# Editing an antibody against a Hoeflea pentapeptide repeat protein

The target was a pentapeptide repeat protein from Hoeflea, possibly a single domain of it. The antibody's site lay mostly on loops, with a small contribution from strands, and mixed aromatic, aliphatic and charged side chains.

Target sequence: MTKLIQASIAAIISLSFSNAAMAACSDPLGPKVDWSGCDKNHAYLTSADLTGADLTGANLYAANLYNADLGGADLRRADLTYANLMDAYLYGADMTDAIWTDGRLCAANSIGVCK

Starting antibody Fv: VH: EVQLVESGAEVVKPGASVKMSCKASGYTFTENYMHWIKQTPGQGLEWIGAIEPLFGFTSYTQKFKVKATLTSDKSSSTAYMQLSSLTSEDSAVYFCARASGPGSGYLDYWGQGTSVTVSS VL: DIVMTQSPASLTVSLGQRATISCRASKSLSKYGYNLLHWYQQRPGQPPKLLIYLASNLASGVPARFNGSGSGTDFTLNIHPVEEEDAATYYCQHELKKLRTFGSGTKLEIK

Predicted structure:
């Protein structure tokens, strides 16, 4: 019984260690920051420079991105529901499969715009 | 086809307020930002501000922060601009214009303009 | 602040010839691999109409005789051959940050 439990725990722990994005989530705000998979729910990101950032799969639910620079950012599969993107720059940002501010899913090839 | 139809000409007295409308059709109103632009003879085109119509987020040029108030009504696909404390310097044509996408600043469709005349 | 200088203020061009309109910015408009500069045409008594976006892309329905070029601080609108319907005022506009500024305009007349 104990050996089976330890083997099961080791398998679960191995799967858990594959989420290295948790370690990157404490990295400071800046261009090309790797926040992939990070929980930025309600984050205050007004005027943030996130140019070329990796935001793949990030939780940006209700984030304040007013006047943020997201040019060339990777937002694939990010959750942007209720986010404030007024005056934000999105040129070259990849929003493929993101959840847009209104809750709709962005189509393939959503570059700079949610299709 | 995309159309922006603005409310009719206004002749008003100094110190009054005016509220003009911009009714959108031919696209999903909440998917694009609506911008407002002032045109005067000899001063050209001035950007006033913009509204994101789903949640009502706004941005204004500093010059217009107190002068203008932008609102919208999703159910009627209509954007509004109110100008307060009018003076002769507010006599102009006011355009609504649609941004080509969220966060984009180029304006792909324009209303016909609302003429405002402030007469003493 | 970004100062936009549009020149000339007016020009008169013979039918079928080339019109050249310049827009110069006090600061580079190149960002994200794009030039954030747009051109609008305004015929008398009409609203402005988008002509060219991101320096060189023709808007939908704009004839190929219109050509936008330039990068950084210096941009050019060319019309060749000029046709009678091209009599209008032309405005450039940048969108760098929220300081969306229009040029002073260039009036084109056809003789």
């Amino acid at each position: 019984m104990t050996k089976l439990i330890q083997a099961s725990i080791a398998a679960i722990i191995s799967l858990s260690f594959s989420n290295a994005a948790m370690a990157a989530c404490s990295d400071p705000l800046g261009p090309k920051v790797d926040w992939s998979g990070c929980d930025k729910n309600h984050a205050y990101l007004t005027s943030a420079d996130l140019t070329g950032a990796d935001l793949t799969g990030a939780n940006l639910y209700a984030a304040n991105l007013y006047n943020a620079d997201l040019g060339g950012a990777d937002l694939r599969r990010a959750d942007l529901t209720y986010a404030n993107l007024m005056d934000a720059y999105l040129y070259g940002a990849d929003m493929t499969d993101a959840i847009w501010t209104d809750g709709r899913l962005c189509a393939a090839n959503s570059i700079g715009v949610c299709k | 086809e995309v159309q922006l139809v603005e409310s009719g000409a206004e002749v008003v007295k100094p110190g009054a307020s005016v509220k003009m409308s911009c009714k959108a059709s031919g696209y999903t109103f909440t998917e694009n930002y609506m911008h407002w632009i002032k045109q005067t003879p000899g001063q050209g085109l001035e950007w006033i501000g913009a509204i994101e119509p789903l949640f009502g987020f706004t941005s204004y040029t500093q010059k217009f922060k107190v002068k203008a108030t932008l609102t919208s009504d999703k159910s009627s696909s209509t954007a509004y601009m109110q100008l307060s404390s009018l003076t002769s310097e507010d006599s102009a044509v006011y355009f609504c214009a649609r941004a080509s996408g969220p966060g984009s600043g180029y304006l792909d469709y324009w209303g016909q303009g609302t003429s405002v005349t402030v007469s003493s | 602040d970004i100062v936009m200088t549009q020149s000339p203020a007016s020009l008169t061009v013979s039918l079928g010839q080339r019109a050249t309109i310049s827009c110069r910015a006090s600061k580079s408009l190149s960002k994200y691999g794009y030039n954030l500069l747009h051109w609008y045409q305004q015929r008398p008594g009409q609203p402005p109409k988008l002509l060219i976006y991101l320096a060189s892309n023709l808007a939908s329905g704009v004839p190929a005789r219109f050509n936008g070029s330039g990068s950084g601080t210096d941009f050019t609108l060319n019309i060749h051959p000029v046709e009678e319907e091209d009599a209008a005022t032309y405005y450039c506009q940048h969108e760098l940050k929220k300081l969306r500024t229009f040029g002073s305009g260039t009036k084109l007349e056809i003789k």

All structures and effects on binding described here were computed, and none was tested experimentally.

H: and L: mark the antibody's heavy and light chains, while unprefixed residues belong to the target. Numbering runs sequentially along each chain. Every trial was compared with the parent sequence, meaning the best design up to that point.

## Trial 1: H:Ser59→His

This swap in CDR-H2 underperformed badly in silico. The serine had hydrogen-bonded to Asp87 while resting against Tyr66 and Met86. With histidine, the complex could not be modeled reliably, perhaps because the ring was too bulky for a space that suited a small hydroxyl group.

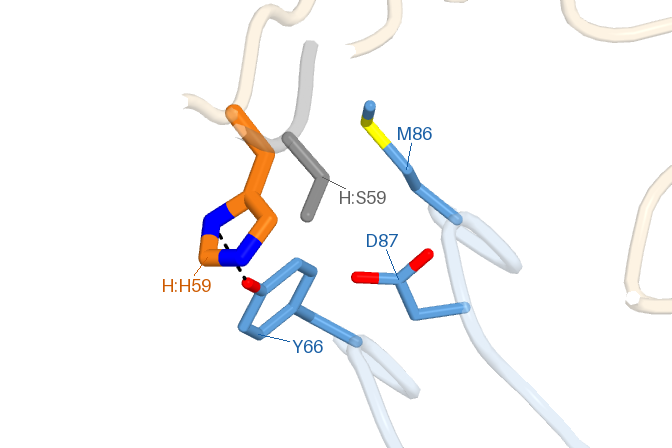
H:Ser59→His beside Tyr66, Met86 and Asp87, with the old side chain gray, the new one orange and target residues blue. Only one of the repeated predictions is pictured each time, with dashes for its possible hydrogen bonds; a bond that most other predictions lack is treated as absent in the text.

## Trial 2: H:Phe55→Met

Methionine at this CDR-H2 position matched the parent sequence in silico and was not adopted. It kept phenylalanine's contact with Tyr82 but not with Thr101. Elsewhere, H:Tyr33 lost its hydrogen bond to the Leu85 backbone, and H:Glu31 came near the similarly charged Asp102. A flexible hydrophobic side chain apparently sufficed against Tyr82.

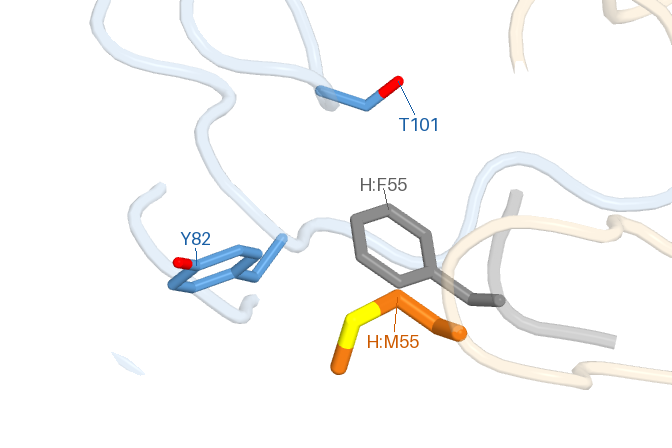
H:Phe55→Met with Tyr82 and Thr101.

## Trial 3: H:Phe57→Met and L:Tyr32→Arg

Together, these swaps underperformed in silico. In CDR-H2, methionine retained phenylalanine's contact with Asn84 but gave up Met86. In CDR-L1, tyrosine had hydrogen-bonded to Asp69 and lain against it, Gly71 and Tyr89; arginine bonded to Thr51 instead. Losing either aromatic surface could have been responsible.

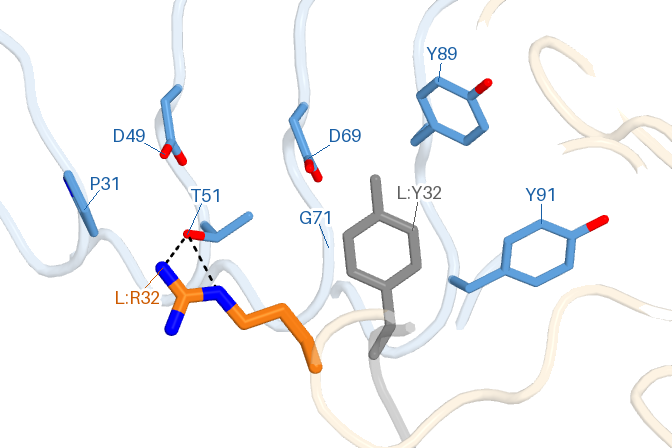
L:Tyr32→Arg among Thr51, Asp69, Gly71 and Tyr89.

## Trial 4: H:Glu31→Tyr

This CDR-H1 swap made no appreciable difference in silico, so the parent sequence stayed. Glutamate's salt bridge with Arg104 gave way to tyrosine packing against the same residue. Arginine can partner both acids and aromatic rings, which may explain the even trade.

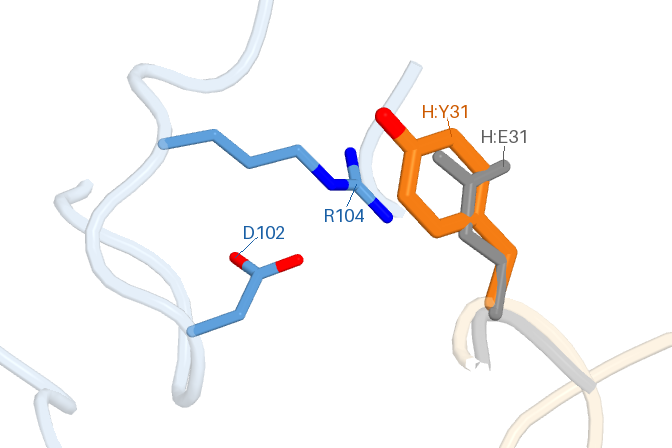
H:Glu31→Tyr near Asp102 and Arg104.

## Trial 5: H:Phe57→Tyr

Tyrosine performed on a par with the parent sequence in silico and was not kept. The ring still covered Asn84 and Met86, and its hydroxyl allowed a hydrogen bond to the Tyr82 backbone. L:Lys98 also reached Asn67. The extra hydrogen bond may only have repaid the cost of shedding water.

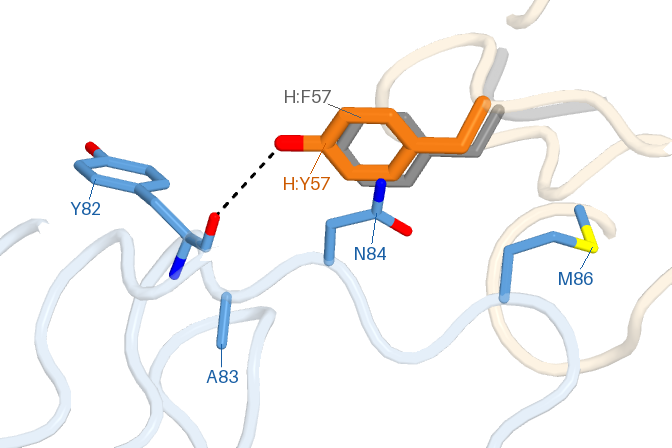
H:Phe57→Tyr alongside Tyr82, Asn84 and Met86.

## Trial 6: L:Tyr32→Trp

The result was another tie in silico, leaving the parent sequence unchanged. Tryptophan preserved the packing against Asp69, Gly71 and Tyr89, but hydrogen-bonded to Thr51 in place of Asp69. Next door, L:Lys31 lost its salt bridge with Asp69. Aromatic coverage seemed to matter more here than any particular polar link.

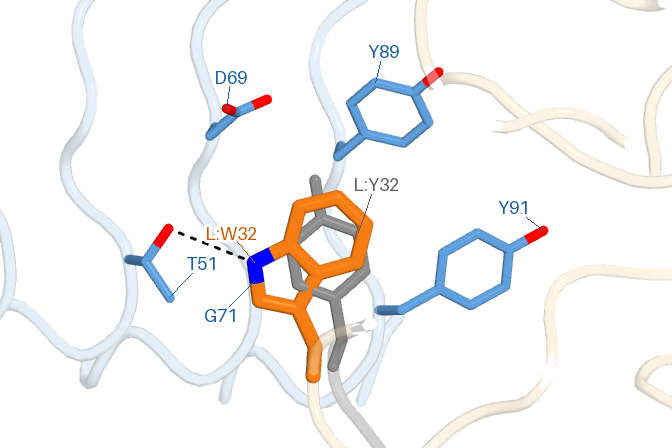
L:Tyr32→Trp with Thr51, Asp69, Gly71 and Tyr89.

## Trial 7: H:Ser59→Ile and L:Lys98→Ile

This pair underperformed by a wide margin in silico. No dependable binding arrangement emerged, so there were no new contacts to inspect. Isoleucine lacked the hydroxyl that H:Ser59 had offered Asp87, while L:Lys98, in CDR-L3, had only grazed Asp87 and Tyr89. Trial 1 made the serine swap a suspect, though the lysine swap could not be cleared.

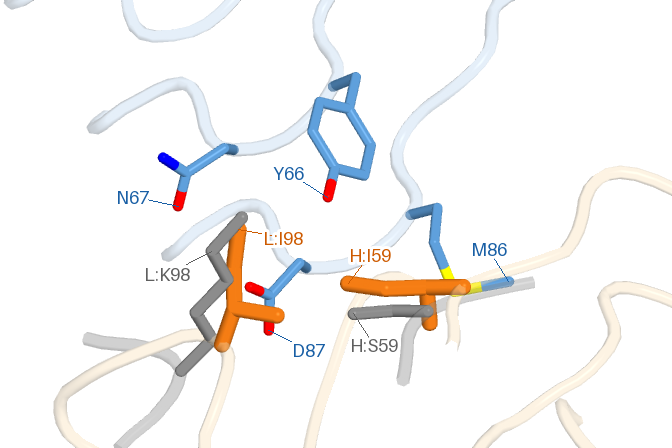
H:Ser59→Ile and L:Lys98→Ile near Tyr66, Asn67, Met86 and Asp87.

## Trial 8: H:Tyr33→Phe and H:Gly101→Asn

The combination outperformed the parent sequence in silico, and both swaps were carried forward. In CDR-H1, phenylalanine traded tyrosine's hydrogen bond to the Leu85 backbone for packing against that residue, while staying on Met86. In CDR-H3, asparagine reached Val113, where glycine had made no lasting contact. L:Lys98 also met Asn67, although H:Glu31 approached Asp102.

A nonpolar ring plausibly suited the leucine and methionine, and asparagine extended the interface, but their contributions could not be separated.

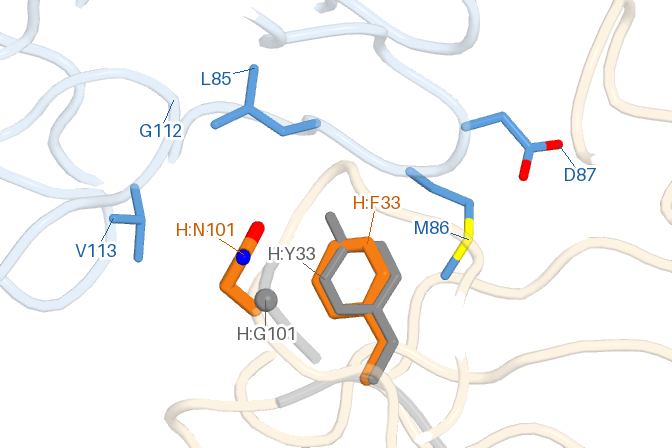
H:Tyr33→Phe and H:Gly101→Asn with Leu85, Met86 and Val113.

## Trial 9: L:Tyr34→Gly and L:Leu54→Phe

In silico, these swaps heavily underperformed the parent sequence. Both original residues, in CDR-L1 and CDR-L2 respectively, had pressed against Tyr91. Phenylalanine still did, but glycine hardly reached it. L:Glu95 lost its hydrogen bonds to Tyr89 and Tyr91, and the L:Lys31 salt bridge with Asp69 disappeared. Removing one ring, adding another, or both may have unsettled the cradle around Tyr91.

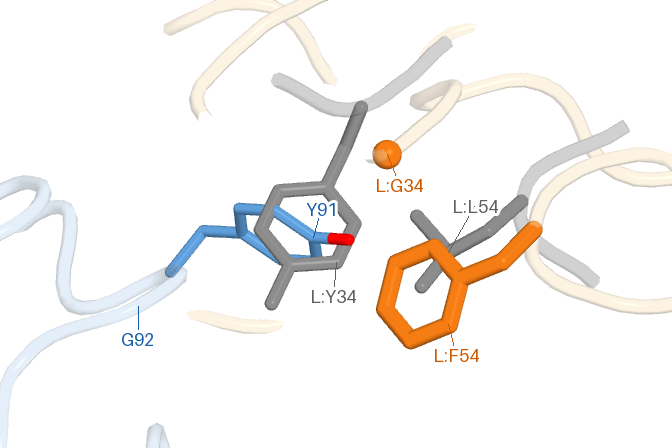
L:Tyr34→Gly and L:Leu54→Phe around Tyr91 and Gly92.

## Trial 10: H:Phe33→Trp and H:Ser59→Asn

The design underperformed severely in silico, with no trustworthy model of the complex. H:Phe33 had contacted Leu85 and Met86, and H:Ser59 had touched Met86 while bonding to Asp87. Enlarging both could have crowded the methionine. Asparagine can donate hydrogen bonds, but with tryptophan introduced alongside it, its own effect remained unknown.

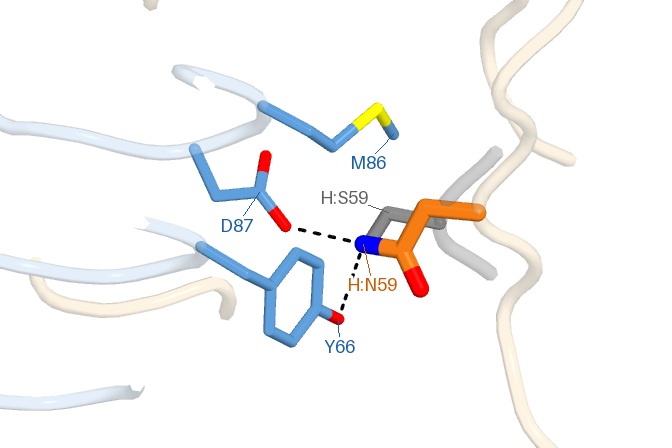
H:Ser59→Asn beside Tyr66, Met86 and Asp87.

## Trial 11: H:Glu52→Asp

The shorter acid outperformed in silico and joined the parent sequence. This CDR-H2 residue only brushed Met86, both before and after, so the contacts did not explain the gain. Aspartate might have fitted the antibody's own loop better.

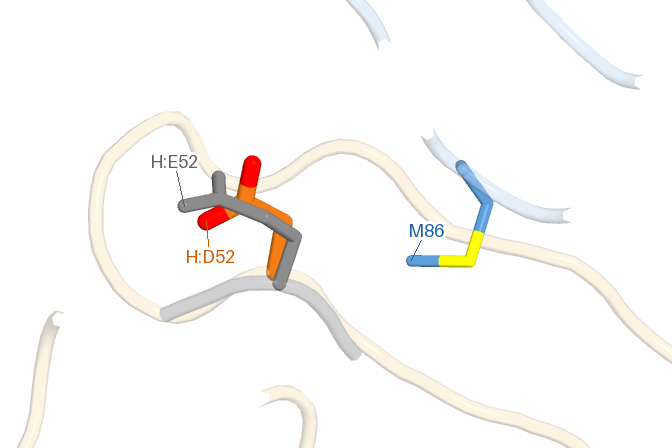
H:Glu52→Asp near Met86.

## Trial 12: H:Phe57→Lys and H:Tyr106→Pro

These swaps underperformed sharply in silico. Lysine kept Asn84 but lost phenylalanine's contact with Met86, and proline in CDR-H3 largely gave up tyrosine's packing against Tyr91. H:Ala50 also left Met86, and H:Ser59 left Tyr66. New hydrogen bonds from H:Asn101 to the Gly112 backbone and from the H:Gly105 backbone to Tyr91 evidently did not compensate.

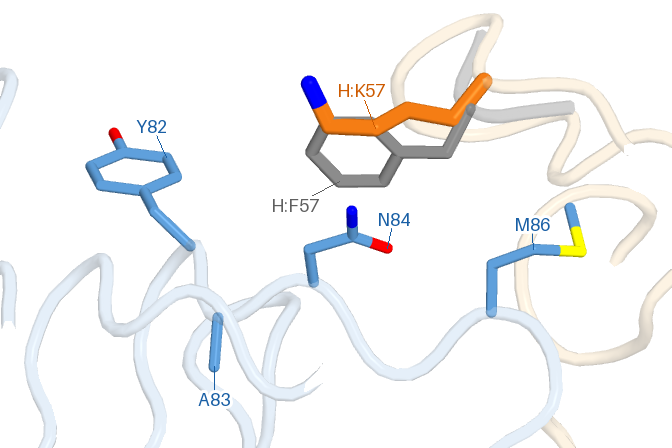
H:Phe57→Lys with Tyr82, Asn84 and Met86.

## Trial 13: H:Phe57→Lys

On its own, lysine underperformed in silico, though less drastically than in the pair. Again it touched Asn84 without Met86. H:Ala50 lost Met86 too, and L:Tyr32 lost Tyr89. A flexible, charged chain probably made a poorer cover for this patch than a ring. The comparison with trial 12 suggested that proline had added a penalty of its own.

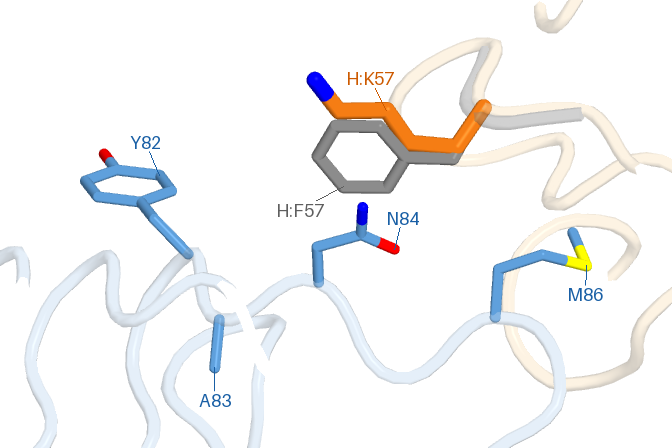
H:Phe57→Lys next to Tyr82, Ala83, Asn84 and Met86.

## Trial 14: H:Ala99→Glu and L:Lys31→Tyr

This pair outperformed the parent sequence in silico, and both swaps were kept. In CDR-L1, lysine's salt bridge with Asp69 was replaced by a tyrosine that spread across Thr51, Asp69, Gly71, Tyr89 and Tyr91 and hydrogen-bonded to the Gly71 backbone. Neighboring L:Tyr32 lost Tyr89 and gained Gly72.

In CDR-H3, neither alanine nor glutamate touched the target consistently, but the backbones of H:Gly103 and H:Gly105 gained hydrogen bonds to Leu90 and Tyr91, respectively. The tyrosine's broad coverage offered one explanation, and an indirect effect of glutamate on its loop another. Neither swap was tried alone.

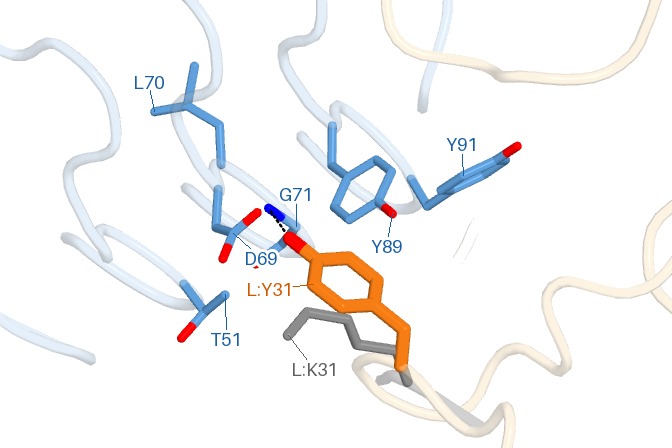
L:Lys31→Tyr among Thr51, Asp69, Gly71, Tyr89 and Tyr91.

## The best design

The design from trial 14 was the best overall. It carried H:Tyr33→Phe, H:Glu52→Asp, H:Ala99→Glu, H:Gly101→Asn and L:Lys31→Tyr. It far outperformed the starting antibody in silico, and its interface was predicted with confidence.

Final sequence: VH: EVQLVESGAEVVKPGASVKMSCKASGYTFTENFMHWIKQTPGQGLEWIGAIDPLFGFTSYTQKFKVKATLTSDKSSSTAYMQLSSLTSEDSAVYFCARESNPGSGYLDYWGQGTSVTVSS VL: DIVMTQSPASLTVSLGQRATISCRASKSLSYYGYNLLHWYQQRPGQPPKLLIYLASNLASGVPARFNGSGSGTDFTLNIHPVEEEDAATYYCQHELKKLRTFGSGTKLEIK

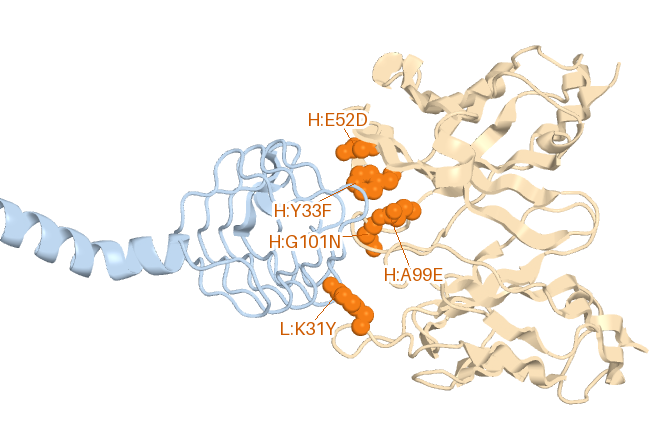
The final complex, with the target pale blue, the antibody pale orange and side chains that differ from the start shown as orange spheres.

## What this target wants from a binder

Around Leu85, Met86 and Asp87, the predictions favored phenylalanine at H:33 and a small hydrogen-bonding serine at H:59, with L:Arg100 pairing with Asp87. An aromatic ring, phenylalanine or tyrosine, was preferred at H:57 beside Asn84.

Around Tyr89 and Tyr91, they favored broad packing from L:Tyr31, L:Tyr34, L:Leu36 and L:Leu54, supported by hydrogen bonds from L:Glu95 and the CDR-H3 and CDR-L3 backbones. Aspartate was preferred at H:52. H:Asn101 and H:Glu99 were favored too, although, like H:Phe33 and L:Tyr31, only as members of a pair. There was latitude for methionine at H:55, tyrosine at H:31 and tryptophan at L:32.

The predictions argued against larger residues at H:59, lysine at H:57, and combinations that stripped the rings from L:34 or H:106 near Tyr91. Added hydrogen bonds alone did not ensure better predicted binding.